Scientist: The target is the bacterial chemotaxis protein CheW: MAETIENRNSNNAGQADSGQEYVTFTLNDELYAFDALNVQEIIELTGVTKVPHLPSYLKGVINLRGTIIPVVDLKEKFGMQSGEYKKHTCIIVTEFSRGVMGLIVDTVSDILNMSPRDISAAPDFGASINTEFIAGMGKTGDNLVLVLDVDKVLSVDEAIVLEQAIGGQNS

The starting design is a 70-residue minibinder: DEEEKERLYREFLELAREVDPERAKWVEKIFEENWDKLRFRLSPNGYLLFLEYRDDDELRIFVFKLRPPQ

Where do they meet?

Colleague: The binder's third strand pairs with CheW's strand, backbone to backbone, at Gln40, Ile42 and Glu44. Its second strand covers target Glu21, Ala36, Leu37 and Ile111, and its second helix reaches target Arg65. All these structures are computed, as are the binding outcomes drawn from them; nothing is measured. Each design is compared with the parent sequence, meaning the best so far, and replacements are always in the binder.

Scientist: Does predicted binding survive Asp56→Tyr/Ile61→Phe intact?

Colleague: No, it weakens greatly. In the parent, the backbone of loop residue Asp56 hydrogen-bonds to target Lys87, while third-strand Ile61 sits against target Ile42 and Ile111. The variant has no reliable placement, so its contacts are unknown. Phenylalanine may crowd that hydrophobic patch, but either replacement could be responsible.

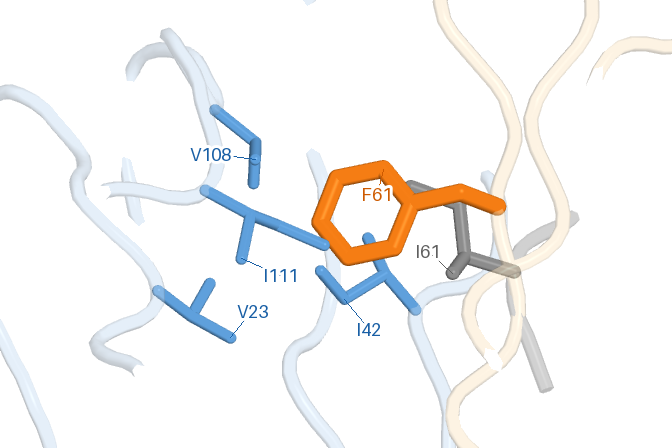
Ile61→Phe near target Val23, Ile42, Val108 and Ile111, with the old side chain gray, the new one orange and target residues blue. In every panel, a dashed line is a polar contact in that particular model; some don't hold up in repeat predictions, and the text doesn't count them.

Scientist: Can the Phe50→Tyr/Phe62→Asp variant out-bind the parent sequence in the predictions?

Colleague: No, it falls far short. Second-strand Phe50 normally contacts target Glu21, Ala36 and Ile111, and third-strand Phe62 rests on target Glu41. No convincing complex emerges afterward. Tyrosine may bury a hydroxyl, and aspartate would bring a negative charge beside that glutamate.

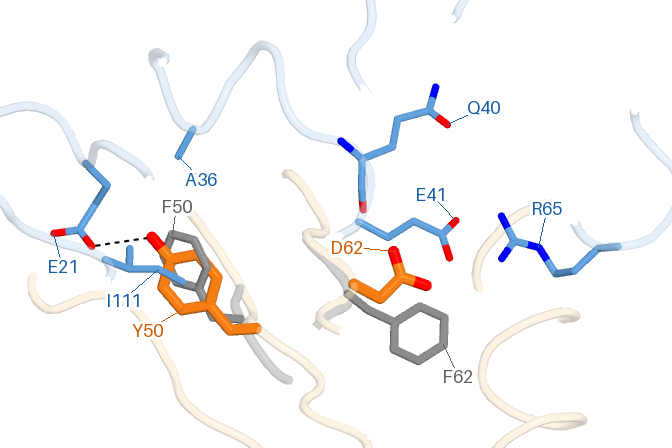
Phe50→Tyr/Phe62→Asp with target Glu21, Ala36, Glu41 and Ile111.

Scientist: Does the Pro44→Arg/Phe62→Leu variant represent an improvement in modelled binding?

Colleague: No, a large regression. The binder's loop residue Pro44 only grazes target Glu21 and Asn113, and the variant's position is uncertain. Removing proline may loosen the loop, while leucine may cover target Glu41 less well than a flat ring.

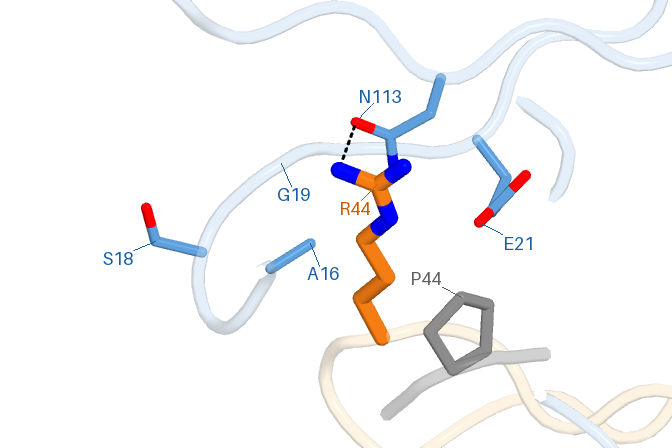
Pro44→Arg with target Ser18, Glu21 and Asn113.

Scientist: Does Phe62→Leu/Lys65→Arg confer improved recognition of the target?

Colleague: No, predicted recognition worsens sharply. Third-strand Lys65 lies against target Leu37, hydrogen-bonds to its backbone and forms a salt bridge with target Glu95. Arginine keeps the charge, though its broader tip may fit poorly. With the binder's Phe62 ring also gone and no dependable pose, the cause stays open.

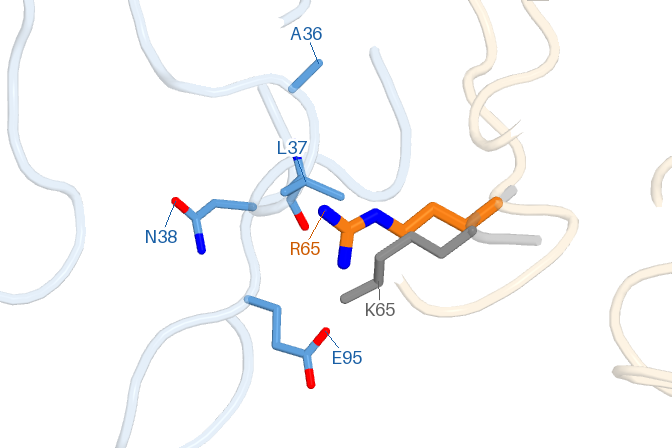
Lys65→Arg laid onto the parent's pose, with target Leu37 and Glu95.

Scientist: Does Arg23→Met/Leu59→Ala compromise recognition of the target?

Colleague: Yes, modelled recognition is severely compromised. Second-helix Arg23 donates a hydrogen bond to target Gln40's backbone, which methionine's side chain cannot do. Third-strand Leu59 pairs with and leans on target Glu44, and alanine offers less surface. Either loss might explain why the variant cannot be placed reliably.

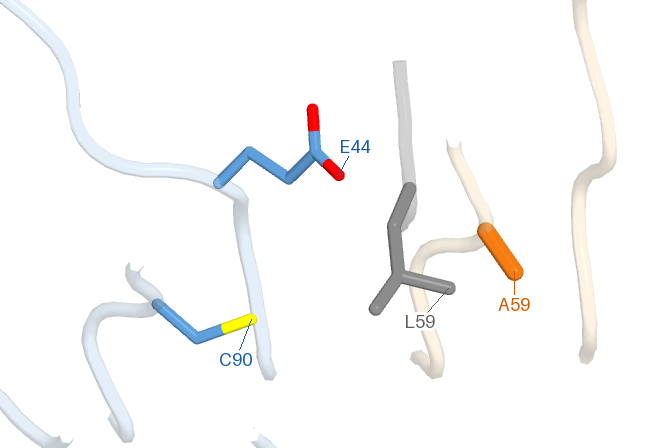
Leu59→Ala laid onto the parent's pose, with target Glu44 and Cys90.

Scientist: Does predicted binding survive Arg23→Val/Asp56→Ala intact?

Colleague: No, it weakens. Ala56 keeps the loop's bond to target Lys87, which uses the binder's backbone. Val23 loses the bond to target Gln40 and just brushes target Arg65. Binder Asp20 gains a salt bridge to that arginine, but binder Trp26 no longer rests on it, and binder Arg60 loses its packing against target Glu41 and Ile43. The losses apparently outweigh the gain.

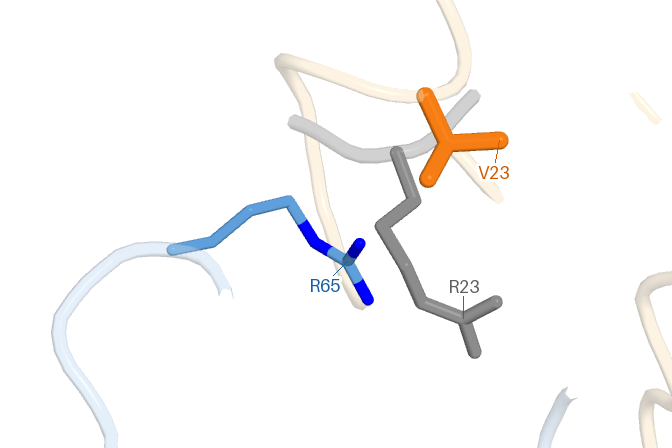
Arg23→Val beside target Arg65, with the old binder laid onto the new pose.

Scientist: Can the Arg23→Tyr/Phe50→Asn/Phe62→Asn/Val63→Leu variant out-bind the parent sequence?

Colleague: No, it is predicted to fall far short. Third-strand Val63 normally contacts target Val39 and pairs with target Gln40. Here its shape changes, the binder's Arg23 goes, and interface rings become small polar amides. No trustworthy pose results; lost hydrophobic surface is one plausible reason.

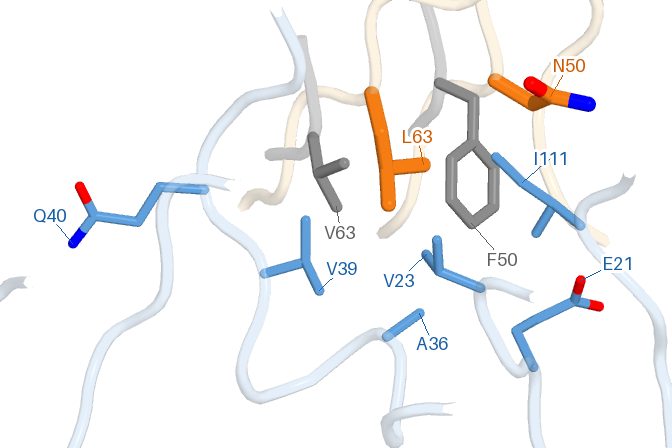
Val63→Leu/Phe50→Asn laid onto the parent's pose, with target Ala36, Val39, Gln40 and Ile111.

Scientist: Does the Asp56→Tyr/Leu59→Lys/Ile61→Val/Phe62→Val variant represent an improvement in computed binding?

Colleague: No, a steep regression. Binder positions 59, 61 and 62 lie along target Glu44, Ile42 and Glu41, respectively. Lysine might seem to suit Glu44, but there is no credible pose to show a salt bridge. The smaller valines may leave gaps, and the loop replacement could also contribute.

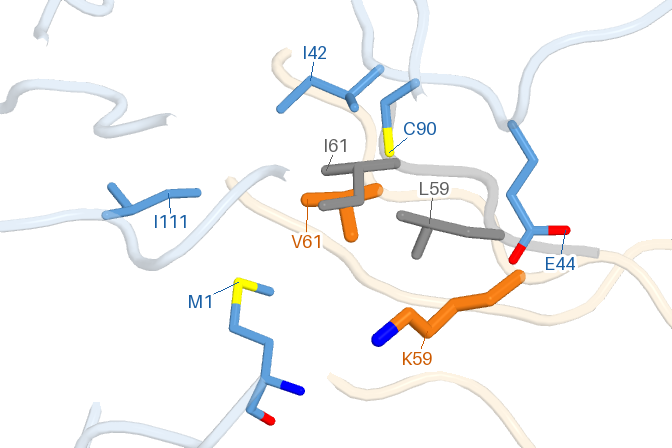
Ile61→Val/Leu59→Lys with target Ile42, Glu44, Cys90 and Ile111.

Scientist: Does Arg41→Lys/Arg60→Asn confer improved recognition of CheW?

Colleague: No, recognition is expected to worsen greatly. First-strand Arg41 forms a salt bridge with target Glu21, as third-strand Arg60 does with target Glu41. Asparagine removes possible repulsion from target Arg65 but cannot form the bridge, and lysine has less reach than arginine. That reasoning is tentative, since the variant's placement is unresolved.

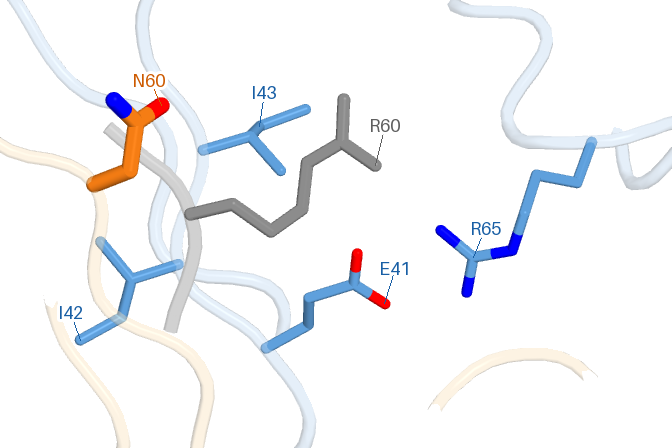
Arg60→Asn laid onto the parent's pose, with target Glu41, Ile43 and Arg65.

Scientist: Does Leu59→Ile/Val63→Ile compromise recognition of CheW?

Colleague: No, predicted recognition improves, and this becomes the parent sequence. Ile59 trades leucine's contacts with target Glu44 for packing against target Val108. Ile63 keeps the contact with target Val39 and the backbone pairing with Gln40, though it stops packing against the latter. Binder Arg54 gains a hydrogen bond to target Ser109's backbone, while binder Arg60 loses packing on target Glu41 and binder Glu58 approaches the like-charged target Glu44. Isoleucine branches near the backbone, which suits strands, so it may steady this one while preserving hydrophobic bulk. Neither replacement can be credited alone.

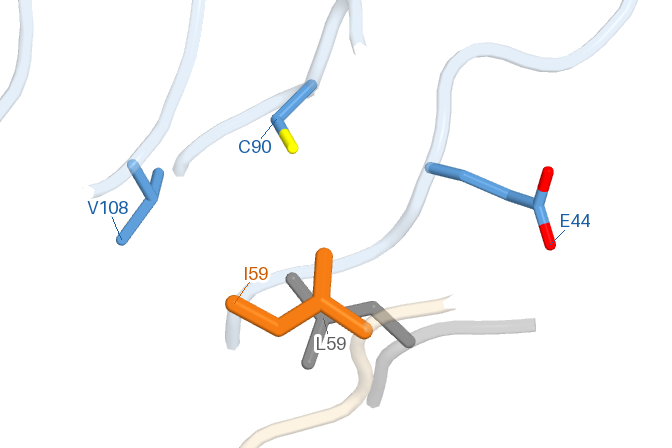
Leu59→Ile with target Glu44, Cys90 and Val108.

Scientist: Does predicted binding survive Trp26→Glu/Asn45→Asp intact?

Colleague: Yes, and it improves, so both replacements carry forward. Second-helix Trp26 rests on target Arg65; glutamate keeps that contact and adds a salt bridge. Binder Arg23 now lies against the same arginine. Loop position 45 has no steady target contact before or after. The new charge pair is a plausible explanation, although its effect is not isolated.

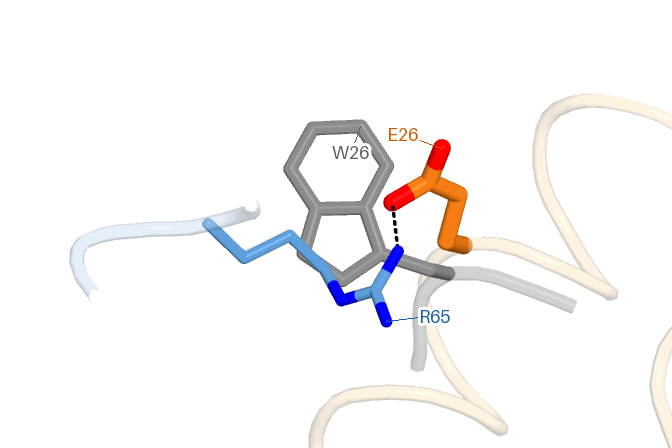
Trp26→Glu beside target Arg65.

Scientist: Can the Glu14→Ala/Glu22→Ile/Glu58→His/Arg67→Pro variant out-bind the parent sequence in the predictions?

Colleague: Yes, it can, and it becomes the new parent. On the third strand, His58 hydrogen-bonds to target Glu44, where glutamate puts like charges together. The pose shifts: loop residue Pro67 makes a backbone hydrogen bond to target Arg8, whereas the arginine it replaces has no steady contact, and binder Leu42 also meets Arg8. In the helices, position 14 still lacks a steady contact and position 22 still skims target Arg65. Relieved repulsion and the added contacts may both help.

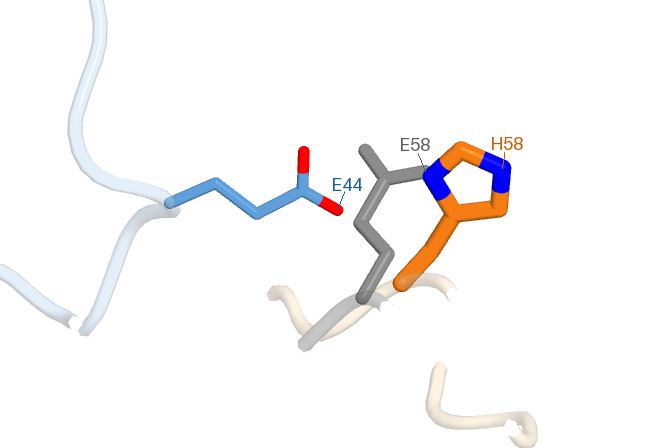
Glu58→His beside target Glu44.

Scientist: Does the Arg23→Ala/Asp45→Glu/Arg60→Pro/Phe62→Leu variant represent an improvement in modelled binding?

Colleague: No, a major regression. It removes the side chains that bond to target Gln40 and Glu41, along with the ring covering Glu41, and no clear binding mode remains. Proline also lacks a backbone amide hydrogen and could distort the middle of the pairing strand.

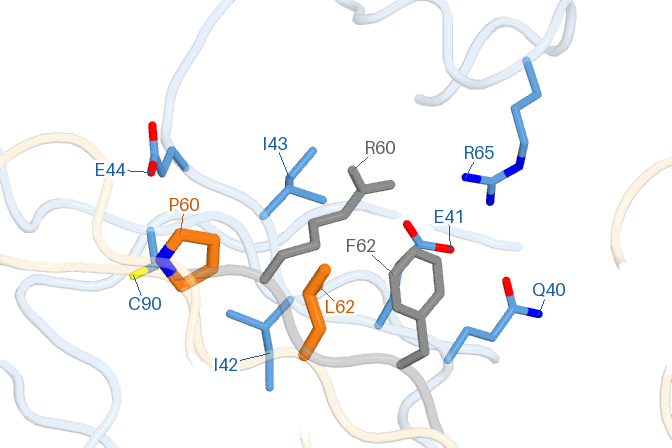
Arg60→Pro/Phe62→Leu laid onto the parent's pose, with target Glu41, Ile43 and Arg65.

Scientist: Does Arg23→Ala/Glu26→Pro/Asp57→Ser/Lys65→Phe confer improved recognition of the target?

Colleague: No, computed recognition worsens drastically. The parent's Glu26, Asp57 and Lys65 form salt bridges with target Arg65, Lys87 and Glu95, respectively. The replacements are all uncharged, and proline may also kink the second helix. Without a reliable complex, these possible costs cannot be traced further.

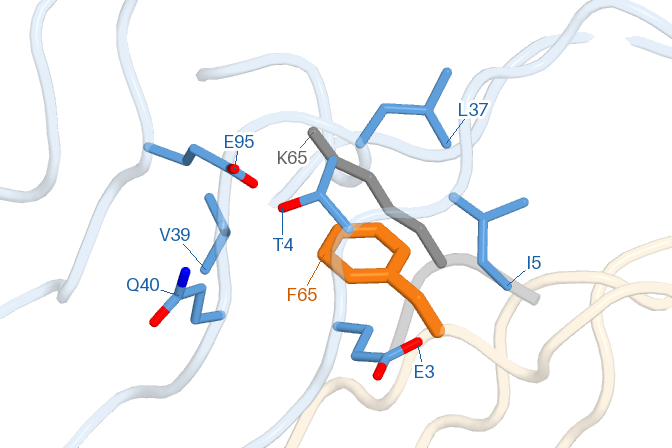
Lys65→Phe with target Ile5, Leu37, Val39 and Glu95.

Scientist: Does Leu51→Val/Asp57→Gly compromise recognition of the target?

Colleague: Yes, predicted recognition suffers heavily. Glycine removes the charge paired with target Lys87 and may make the binder's loop too flexible. Second-strand Leu51 has no steady target contact, but shortening it could affect the binder's own fold. The variant's contacts cannot be assigned with confidence.

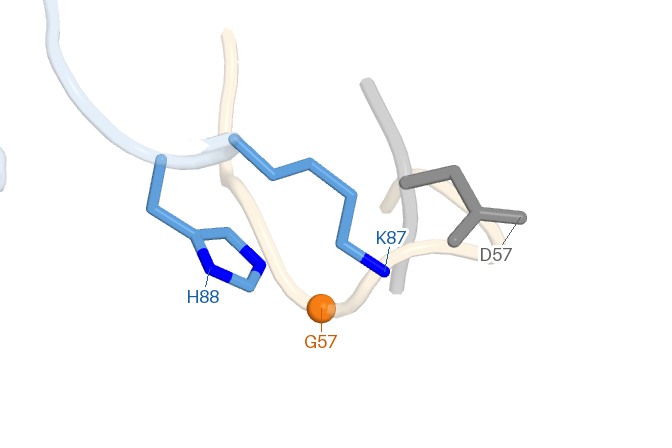
Asp57→Gly laid onto the parent's pose, with target Lys87 and His88.

Scientist: Does predicted binding survive Phe12→His/Glu26→Ala/Arg41→Gln/Asp45→Leu intact?

Colleague: No, it weakens severely. The parent's Arg41 bridges to target Glu21 and hydrogen-bonds to target Ile111's backbone, while its Glu26 pairs with target Arg65. Neutralizing both may explain the lack of a settled pose. First-helix Phe12 only grazes target Glu3 and Ile5, though it could matter for folding.

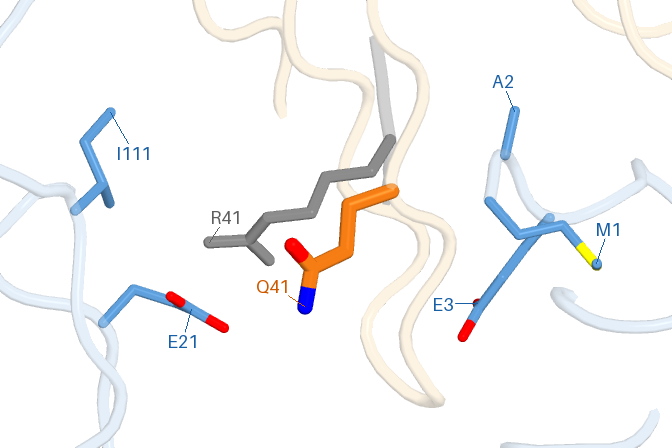
Arg41→Gln laid onto the parent's pose, with target Glu21 and Ile111.

Scientist: Can the Leu8→Arg/Leu49→Tyr/His58→Arg/Ile59→Val variant out-bind the parent sequence?

Colleague: No, it is expected to fall far short. In this parent, Ile59 nestles among target Ile42, Cys90 and Val108, His58 bonds to target Glu44, and first-helix Leu8 touches target Thr4. Valine may underfill the pocket despite sharing isoleucine's branching. But the variant has no dependable pose, and either arginine, or tyrosine at the noncontacting position 49, could also be responsible.

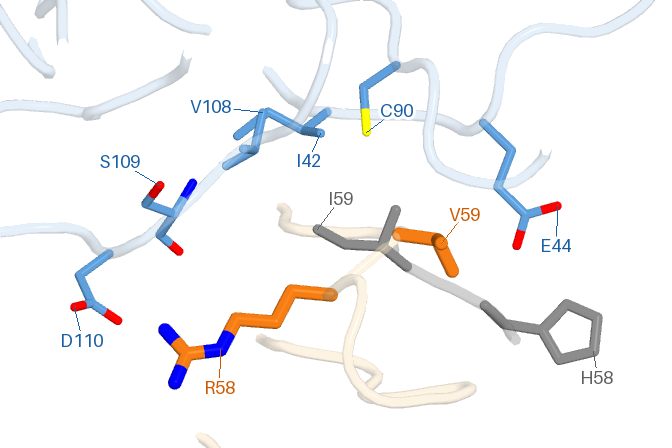
His58→Arg/Ile59→Val laid onto the parent's pose, with target Ile42, Glu44, Cys90 and Val108.

Scientist: Which design is best overall?

Colleague: The one carrying Glu14→Ala/Glu22→Ile/Trp26→Glu/Asn45→Asp/Glu58→His/Leu59→Ile/Val63→Ile/Arg67→Pro. It is predicted to bind far better than the start, with a confidently modelled interface.

Its sequence is: DEEEKERLYREFLALAREVDPIRAKEVEKIFEENWDKLRFRLSPDGYLLFLEYRDDDHIRIFIFKLPPPQ

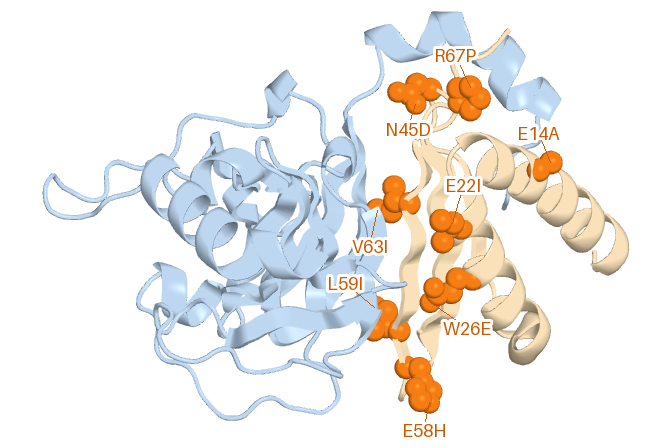
The whole final complex, with the target pale blue, the binder pale orange and side chains that differ from the start as orange spheres.

Scientist: What does CheW want from a binder?

Colleague: The predictions favor a strand paired along target Gln40 to Glu44, with isoleucines at binder positions 59, 61 and 63 meeting target Val39, Ile42, Cys90, Val108 and Ile111. Every improved design also keeps the aromatic rings of binder Phe50 and Phe62.

Around that core, they favor complementary charges: binder Glu26 for target Arg65, Arg41 for target Glu21, Asp57 for target Lys87, Arg60 for target Glu41 and Lys65 for target Glu95. The best design also uses Arg23 to reach target Gln40's backbone, histidine rather than an acid at position 58 beside target Glu44, and Pro67's backbone to engage target Arg8.

They disfavor designs that strip those charges, resize binder Ile61, replace the interface phenylalanines, or put proline within the pairing strand or second helix. Because the replacements come in groups, the evidence for any single position is less certain than that for the overall pattern: a closely packed strand bordered by matching polar partners.